Researcher: The target is a DUF3224 domain-containing protein from Pseudomonadota, with this sequence: MQITGTFNVDLTPADSDQNFGDHAQFGRMTLSKTFHGDLNGTSAGEMLSCRLPDAGSAGYVALEQFTGTVNGQSGSFVMQHYGVMSAQGQHLTLEILPGSGTDKLTGISGSVQIDIKDGTHHYTLDYELG

The starting binder is an antibody Fv: VH: QITLKESGPTLVKPTQTLTLTCTVSGFSVMIDTVHWIRQPPGKALEWLGVIHMFNITNYNAAFMSRLTITKDNSKNQVVLTMNNMDPVDTATYYCARYDDRTRAFDYWGQGTLVTVSS VL: DIQMTQSPSSLSASVGDRVTITCKASQDISKYVAWYQQKPGKAPKLLIYDASTLHTGVPDRFSGSGYGTDFTFTISSLQPEDIATYFCQQAYNQSATFGQGTKLEIK

Folding the sequences together gives this model.
């Protein structure tokens, strides 16, 4: 099943206790999203990042829980993020954590693509139910 | 040495689209964030928006219907586009680096005054 | 939106005076306030972050305090070069909100 829509995202800084000086700059944020379209609901989550200014690269990981409806089916599921960027390009993976689905979303699995068009955040979710 | 510089037109007519470019040196716009902030003459600073990693953007709700921020990593530039300009949009426009460790804007461009009039 | 209400809007003081400016946030923002100095025709300059931490190179006559909703910025002994407008900023989130400023003049 492939579904689409848009979302808004807010990132809020959080304190990080990791300080390795200016070489490896660790960061922490919380995230929240509001989804529109075939996903209808909200999500909240945690983000950890590291910037390497001298190398011109950065990475992040995140976990977020969506709560709402998927094609009108109610429940929740968890998505995990893995992102890396460098002078050679960028790579971003968003996947549903297997086993995280609840209620009518039990057994959900899949992946998410994000595309930014004219300042609008678009998602494409490719998913299966169990 | 970290520098930011705003460039673009200083005069636009009402309804026209404004495009401003922030050229950055001393850090990478690929991994760090540059925000756009404006100051109408004699008034408070107004935050406009930011572009993050993977081109995720956040905009001030008051401007989001007509505001686009993009970046060009190869030129180390961040671009503000604002549609349907109005005389009330007359302001000095700044780009500034946000430091998430201090949660503050530690480096600013010199600013560019944009006047919107017939 | 988190609103920052700054007072006074203008202030006149003599060289050597202690100057105090306040900001109130519309909600609890912990320690996350920054203070800026802006001279006429110039961009803002960061002075203080995390309510009380001086930014690198800022003279120690500048200080800040506060937590939650009430924040204070102080110049302990006013110097002629301190003529400027001073702003607070909520730093709770990245969509910054600024106080309307305090114009400081030497009398």
């Amino acid at each position: 099943m492939q579904i689409t829509g848009t979302f808004n995202v807010d990132l809020t800084p959080a304190d990080s206790d990791q300080n390795f000086g200016d070489h490896a700059q660790f960061g922490r944020m919380t995230l929240s999203k509001t989804f529109h379209g075939d996903l209808n609901g909200t999500s909240a989550g945690e983000m950890l990042s590291c910037r390497l200014p001298d190398a011109g690269s950065a990475g992040y990981v995140a976990l977020e829980q969506f709560t709402g409806t998927v094609n009108g089916q109610s429940g929740s599921f968890v998505m995990q993020h893995y992102g890396v960027m460098s002078a050679q390009g960028q790579h971003l993976t968003l996947e549903i954590l297997p086993g995280s689905g609840t209620d009518k979303l039990t057994g959900i699995s899949g992946s998410v693509q994000i595309d930014i068009k004219d300042g609008t955040h678009h998602y494409t979710l490719d998913y299966e139910l169990g | 040495q970290i520098t930011l510089k705003e460039s673009g037109p200083t005069l636009v007519k009402p309804t026209q689209t404004l495009t401003l470019t922030c050229t950055v040196s001393g850090f990478s716009v690929m991994i760090d964030t540059v925000h756009w902030i404006r100051q109408p003459p004699g008034k408070a600073l107004e935050w406009l928006g930011v572009i993050h990693m993977f081109n995720i953007t956040n905009y001030n709700a008051a401007f989001m219907s007509r505001l686009t921020i993009t970046k060009d990593n190869s030129k180390n530039q961040v671009v503000l586009t604002m549609n349907n300009m109005d005389p009330v949009d007359t302001a000095t426009y700044y780009c500034a680096r946000y430091d998430d460790r201090t949660r503050a804007f530690d480096y600013w461009g010199q600013g560019t005054l944009v006047t919107v009039s017939s | 939106d988190i609103q920052m209400t700054q007072s006074p809007s203008s202030l006149s003081a003599s060289v050597g005076d202690r100057v105090t400016i306040t900001c109130k946030a519309s909600q609890d923002i912990s320690k996350y306030v920054a203070w800026y100095q802006q001279k006429p025709g110039k961009a803002p300059k960061l002075l203080i972050y995390d309510a009380s931490t001086l930014h690198t190179g800022v003279p120690d006559r500048f200080s800040g305090s506060g937590y939650g909703t009430d924040f204070t910025f102080t110049i302990s002994s006013l110097q002629p070069e301190d003529i400027a407008t001073y702003f607070c900023q909520q730093a709770y989130n990245q969509s910054a909100t600024f106080g309307q400023g305090t114009k400081l003049e030497i009398k």

Where does it sit?

Modeller: On a site made mostly of strands, with adjoining loops. The complexes are computer models, and every binding outcome is predicted from them, not measured. Numbering is sequential along each chain. Binder residues are marked VH or VL, and the rest are the target's.

Researcher: VH M30 rests against M85 and S86, while VH I31 touches G56, S57, A58 and M85 and makes a backbone hydrogen bond to R51. Is VH M30L with VH I31Y a stronger or weaker binder than the start?

Modeller: Weaker, by prediction. Leucine keeps methionine's partners. Tyrosine reaches P53 but loses S57, M85 and the R51 bond, and VH R101 leaves D22 and Q25. The ring may be too bulky, though neither mutation is isolated.

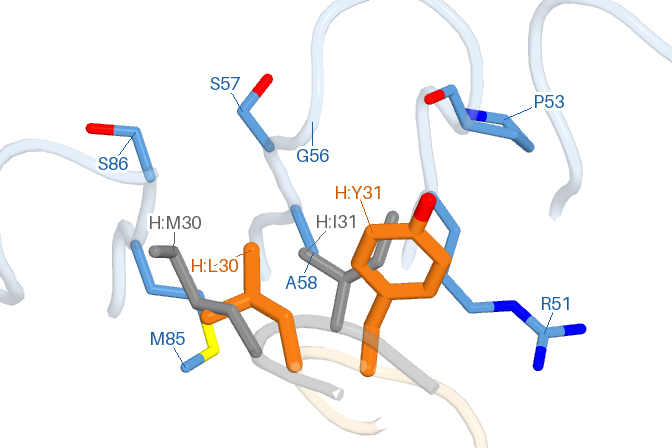
VH I31Y and VH M30L near R51, P53 and M85, with old side chains gray, new ones orange and target residues blue. The close-ups each come from a single predicted structure, whose polar contacts are dashed; the text goes by what most predictions agree on, which may be fewer bonds.

Researcher: VH F54 lies against Y60, G83, V84, M85, Q90 and L92. VH R103 hydrogen-bonds to P13's backbone and salt-bridges D15. How does VH F54K with VH R103H change binding?

Modeller: It sharply erodes predicted binding. No reliable pose emerges, so the new contacts are unknown. Putting charge in a largely nonpolar patch and giving up a salt bridge could both be costly.

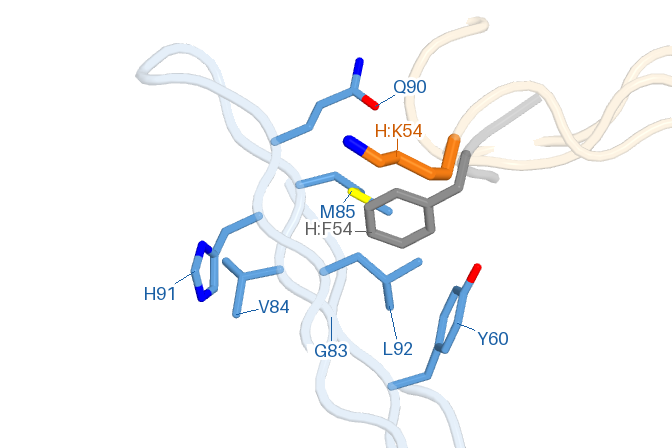
VH F54K near Y60, M85 and L92.

Researcher: VH T57 makes a backbone hydrogen bond to H121. Does VH T57I weaken binding?

Modeller: No, predicted binding looks unaffected, so the start stays. Isoleucine keeps the bond and leans on G119 and H121, while VH F54 loses L92, perhaps cancelling the gain.

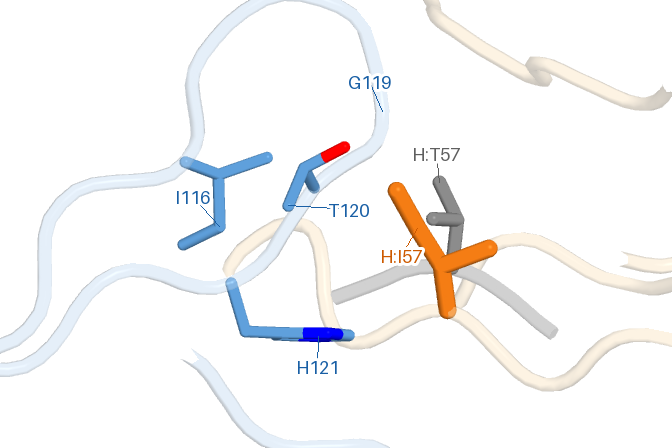
VH T57I near G119 and H121.

Researcher: VH F54 covers the patch around Y60 and M85, and VH Y98 only grazes P13. Does VH F54S with VH Y98F help, hurt or do neither?

Modeller: It is predicted to hurt. Serine just brushes M85, and the new phenylalanine finds no lasting contact. Lost nonpolar packing is a plausible cause.

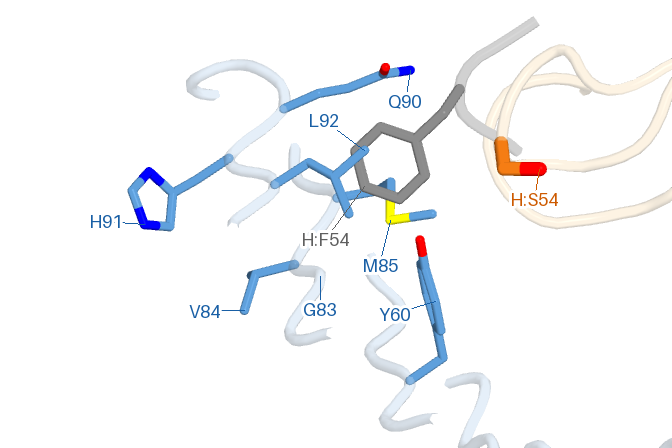
VH F54S near Y60, M85 and Q90.

Researcher: VH F54A takes the ring off that same patch, and VH N58S replaces a residue hydrogen-bonded to V9's backbone. With both, does the design bind less or more avidly?

Modeller: More avidly, in the model, making it the best design so far. Alanine touches L92 and serine keeps the V9 bond. VH M53 gains M47 and S49, and VH T33 bonds to R51. Smaller side chains may let the loop settle closer, but neither mutation can take sole credit.

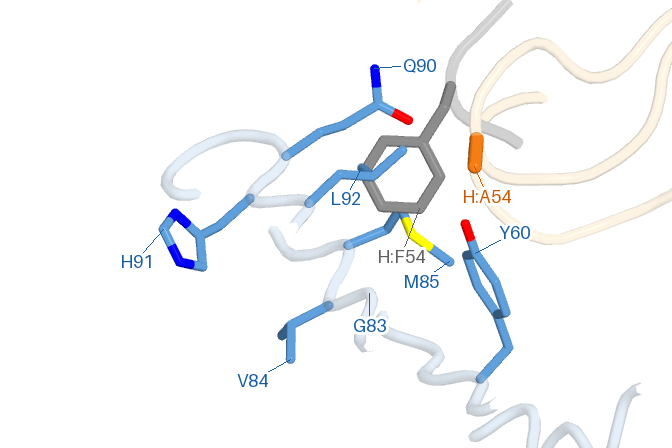
VH F54A near Y60, M85 and L92.

Researcher: In that design, VH D100 touches M29 and salt-bridges R51. Is the VH D100H variant stronger or weaker?

Modeller: Neither: it is predicted to be about on par, and is not kept. Histidine lies against R51 and hydrogen-bonds to it, possibly offsetting the loss of the salt bridge and of VH T33's bond.

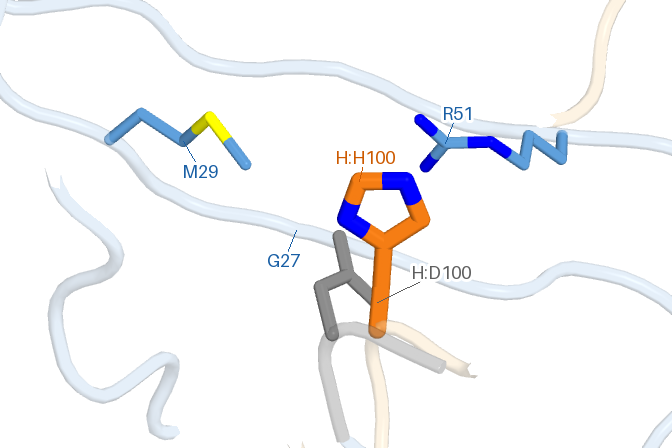
VH D100H near M29 and R51.

Researcher: VH T57 still has its backbone bond to H121. How does VH T57I change binding in the best design so far?

Modeller: It boosts predicted binding and is carried forward. Isoleucine again meets G119 and H121, and VH I56 gains M47, although VH I31 and VH T33 lose their hydrogen bonds to R51. The mutation was neutral earlier, so its benefit seems to depend on the altered loop around it.

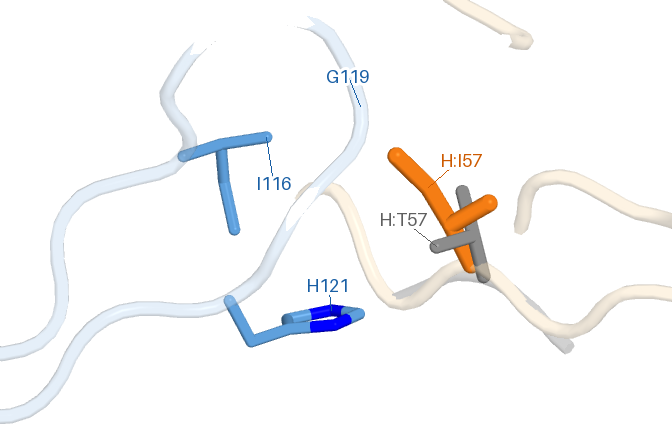
VH T57I near I116, G119 and H121.

Researcher: VH H52 touches L11, VH M53 nestles among M47, S49, R51, A58, Y60 and M85, and VL K31 skims D15. Do VH H52M, VH M53S and VL K31Q together weaken binding?

Modeller: Yes, the predicted loss is large. VH M52 adds M29 and VL Q31 still skims D15, but VH S53 only grazes M85 and Q90. Removing such a widely packed methionine is the likeliest cause.

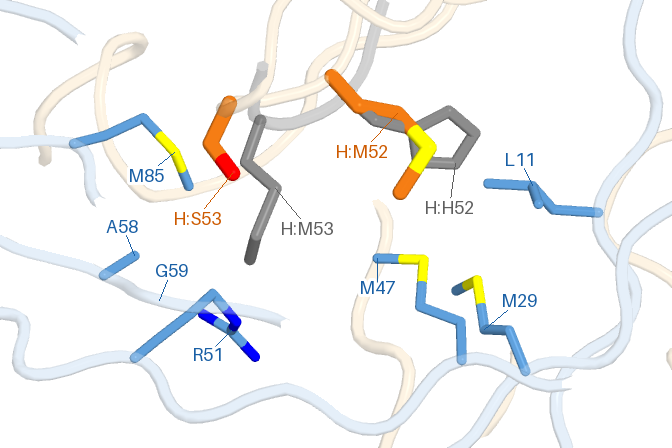
VH M53S and VH H52M near L11, M47, R51 and M85.

Researcher: VH A104 has no stable target contact, while VL Y92 and VL N93 brush T12 and P13. Rate VH A104I with VL Y92K and VL N93T: helps, hurts or neutral?

Modeller: Helps, by prediction, and all three are kept. The new residues still make little or no contact, so their own contacts don't explain it. Elsewhere, VH D100 gains M29 and VL Q94 bonds to L11's backbone, suggesting an indirect effect.

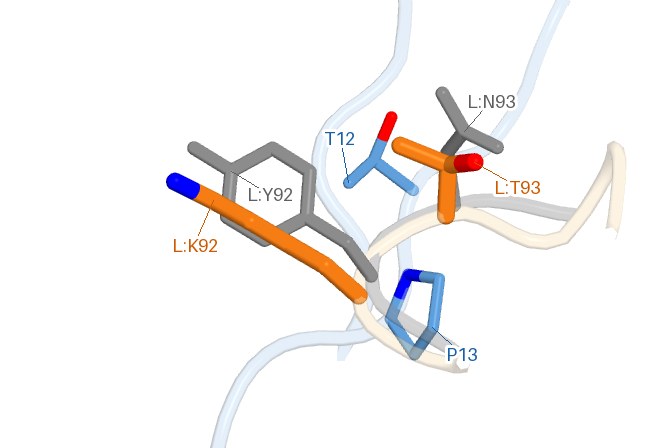
VL Y92K and VL N93T near T12 and P13.

Researcher: VH N55 touches I116 and makes a backbone bond to H121. Does VH N55W bind less or more avidly than the best design so far?

Modeller: About equally, as computed, so asparagine stays. Tryptophan makes the same contacts, and VH M53 loses M47. The extra bulk apparently buys nothing.

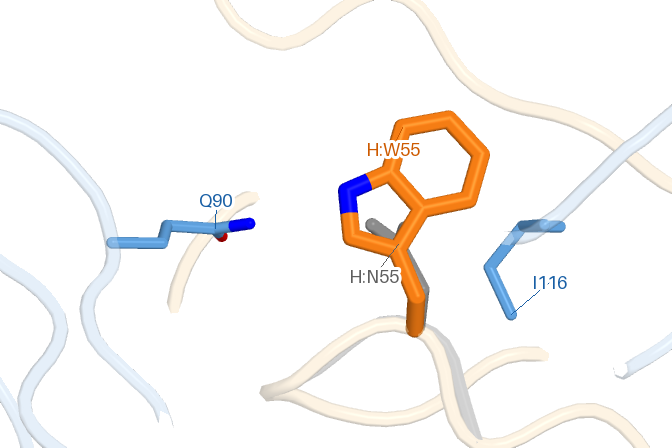
VH N55W near Q90 and I116.

Researcher: VH A54 now sits against Y60 and M85, and VL Y32 hydrogen-bonds to D15. Is VH A54Y with VL Y32K stronger or weaker?

Modeller: Far weaker, by prediction. Tyrosine bonds to the backbone from G83 to M85 and lysine salt-bridges D15, yet VH M53 loses M47 and S49, and VL Q94 loses its bond to D10. The ring may prop its loop away from the target, though the lysine could share the blame.

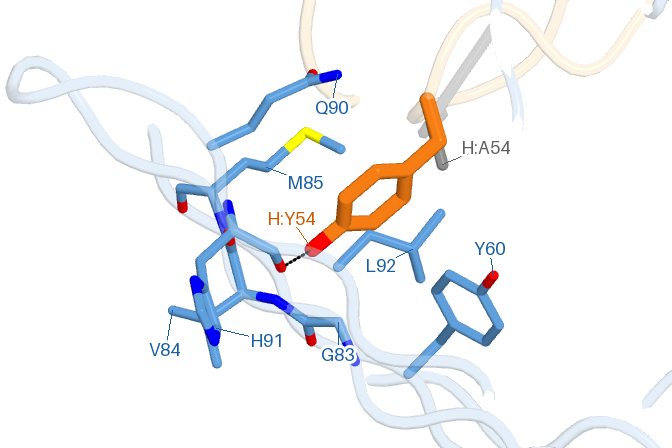
VH A54Y near Y60, G83, V84 and M85.

Researcher: VH H52 rests on L11, and VH A54 on Y60 and M85. What does VH H52R with VH A54P do to binding?

Modeller: It erodes modelled binding. Both positions keep their partners and VH D100 loses M29, which explains little. Proline might strain the loop, or arginine's charge might sit poorly beside L11.

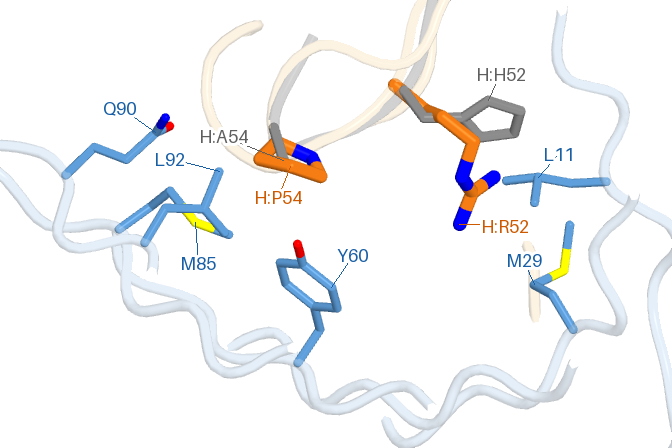
VH A54P and VH H52R near L11, Y60 and M85.

Researcher: VH Y59 hydrogen-bonds to G119's backbone, and VH R103 holds P13 and D15. Does VH Y59F with VH R103K weaken binding?

Modeller: Yes, it is predicted to. Phenylalanine, lacking the hydroxyl, merely brushes G119. Lysine keeps the D15 salt bridge and touches P13 and A14, but drops the bond to P13's backbone. VH N55 also loses I116 and H121. The missing hydrogen bonds probably matter.

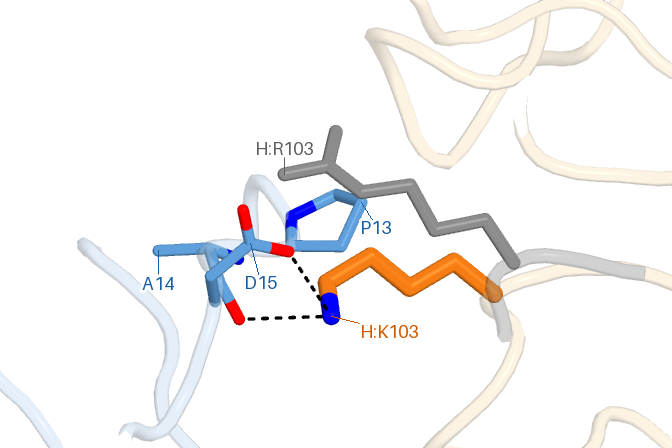
VH R103K near P13, A14 and D15.

Researcher: VH A54 contacts Y60 and M85, while VL K92 skims T12 and P13. How would you rate VH A54S with VL K92Y?

Modeller: It hurts predicted binding. Tyrosine skims the same pair, serine keeps only Y60, and VH M53 loses M47, S49 and A58. A hydroxyl may suit this patch poorly, but reverting the VL lysine could also contribute.

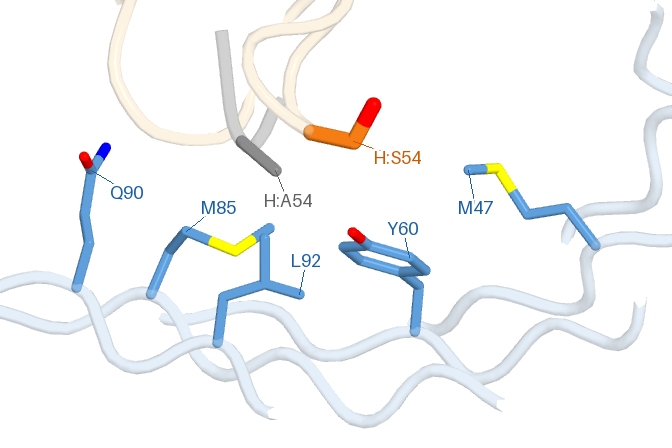
VH A54S near M47, Y60 and M85.

Researcher: Which design is best overall?

Modeller: The one carrying VH F54A, T57I, N58S and A104I with VL Y92K and N93T. It is predicted to bind far better than the start, with a confidently modelled interface: VH: QITLKESGPTLVKPTQTLTLTCTVSGFSVMIDTVHWIRQPPGKALEWLGVIHMANIISYNAAFMSRLTITKDNSKNQVVLTMNNMDPVDTATYYCARYDDRTRIFDYWGQGTLVTVSS VL: DIQMTQSPSSLSASVGDRVTITCKASQDISKYVAWYQQKPGKAPKLLIYDASTLHTGVPDRFSGSGYGTDFTFTISSLQPEDIATYFCQQAKTQSATFGQGTKLEIK

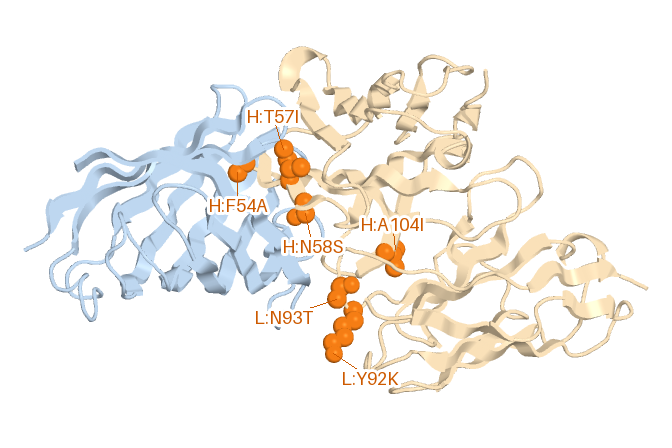
The final complex, with the target pale blue, the binder pale orange and side chains differing from the start as orange spheres.

Researcher: What does this target want from a binder?

Modeller: The predictions favor a snug, largely nonpolar CDR-H2: VH M53 spanning M47, Y60 and M85, a small alanine at VH 54, VH I56 against V9 and L11, and, in that setting, VH I57 against G119 and H121.

Around it, they favor acidic VH D32 and VH D100 facing R51, although histidine is tolerated at VH 100, and basic VH R101 and VH R103 facing D22 and D15. VH S58, VH Y59 and VL Q94 hydrogen-bond to the target's backbone, and VL Y32 to D15.

They disfavor designs that shorten VH M53, replace VH R103, remove VH Y59's hydroxyl, put tyrosine at VH 31, or put lysine, serine, tyrosine or proline at VH 54. Each of those warnings comes from combined mutations, so the individual blame is an inference.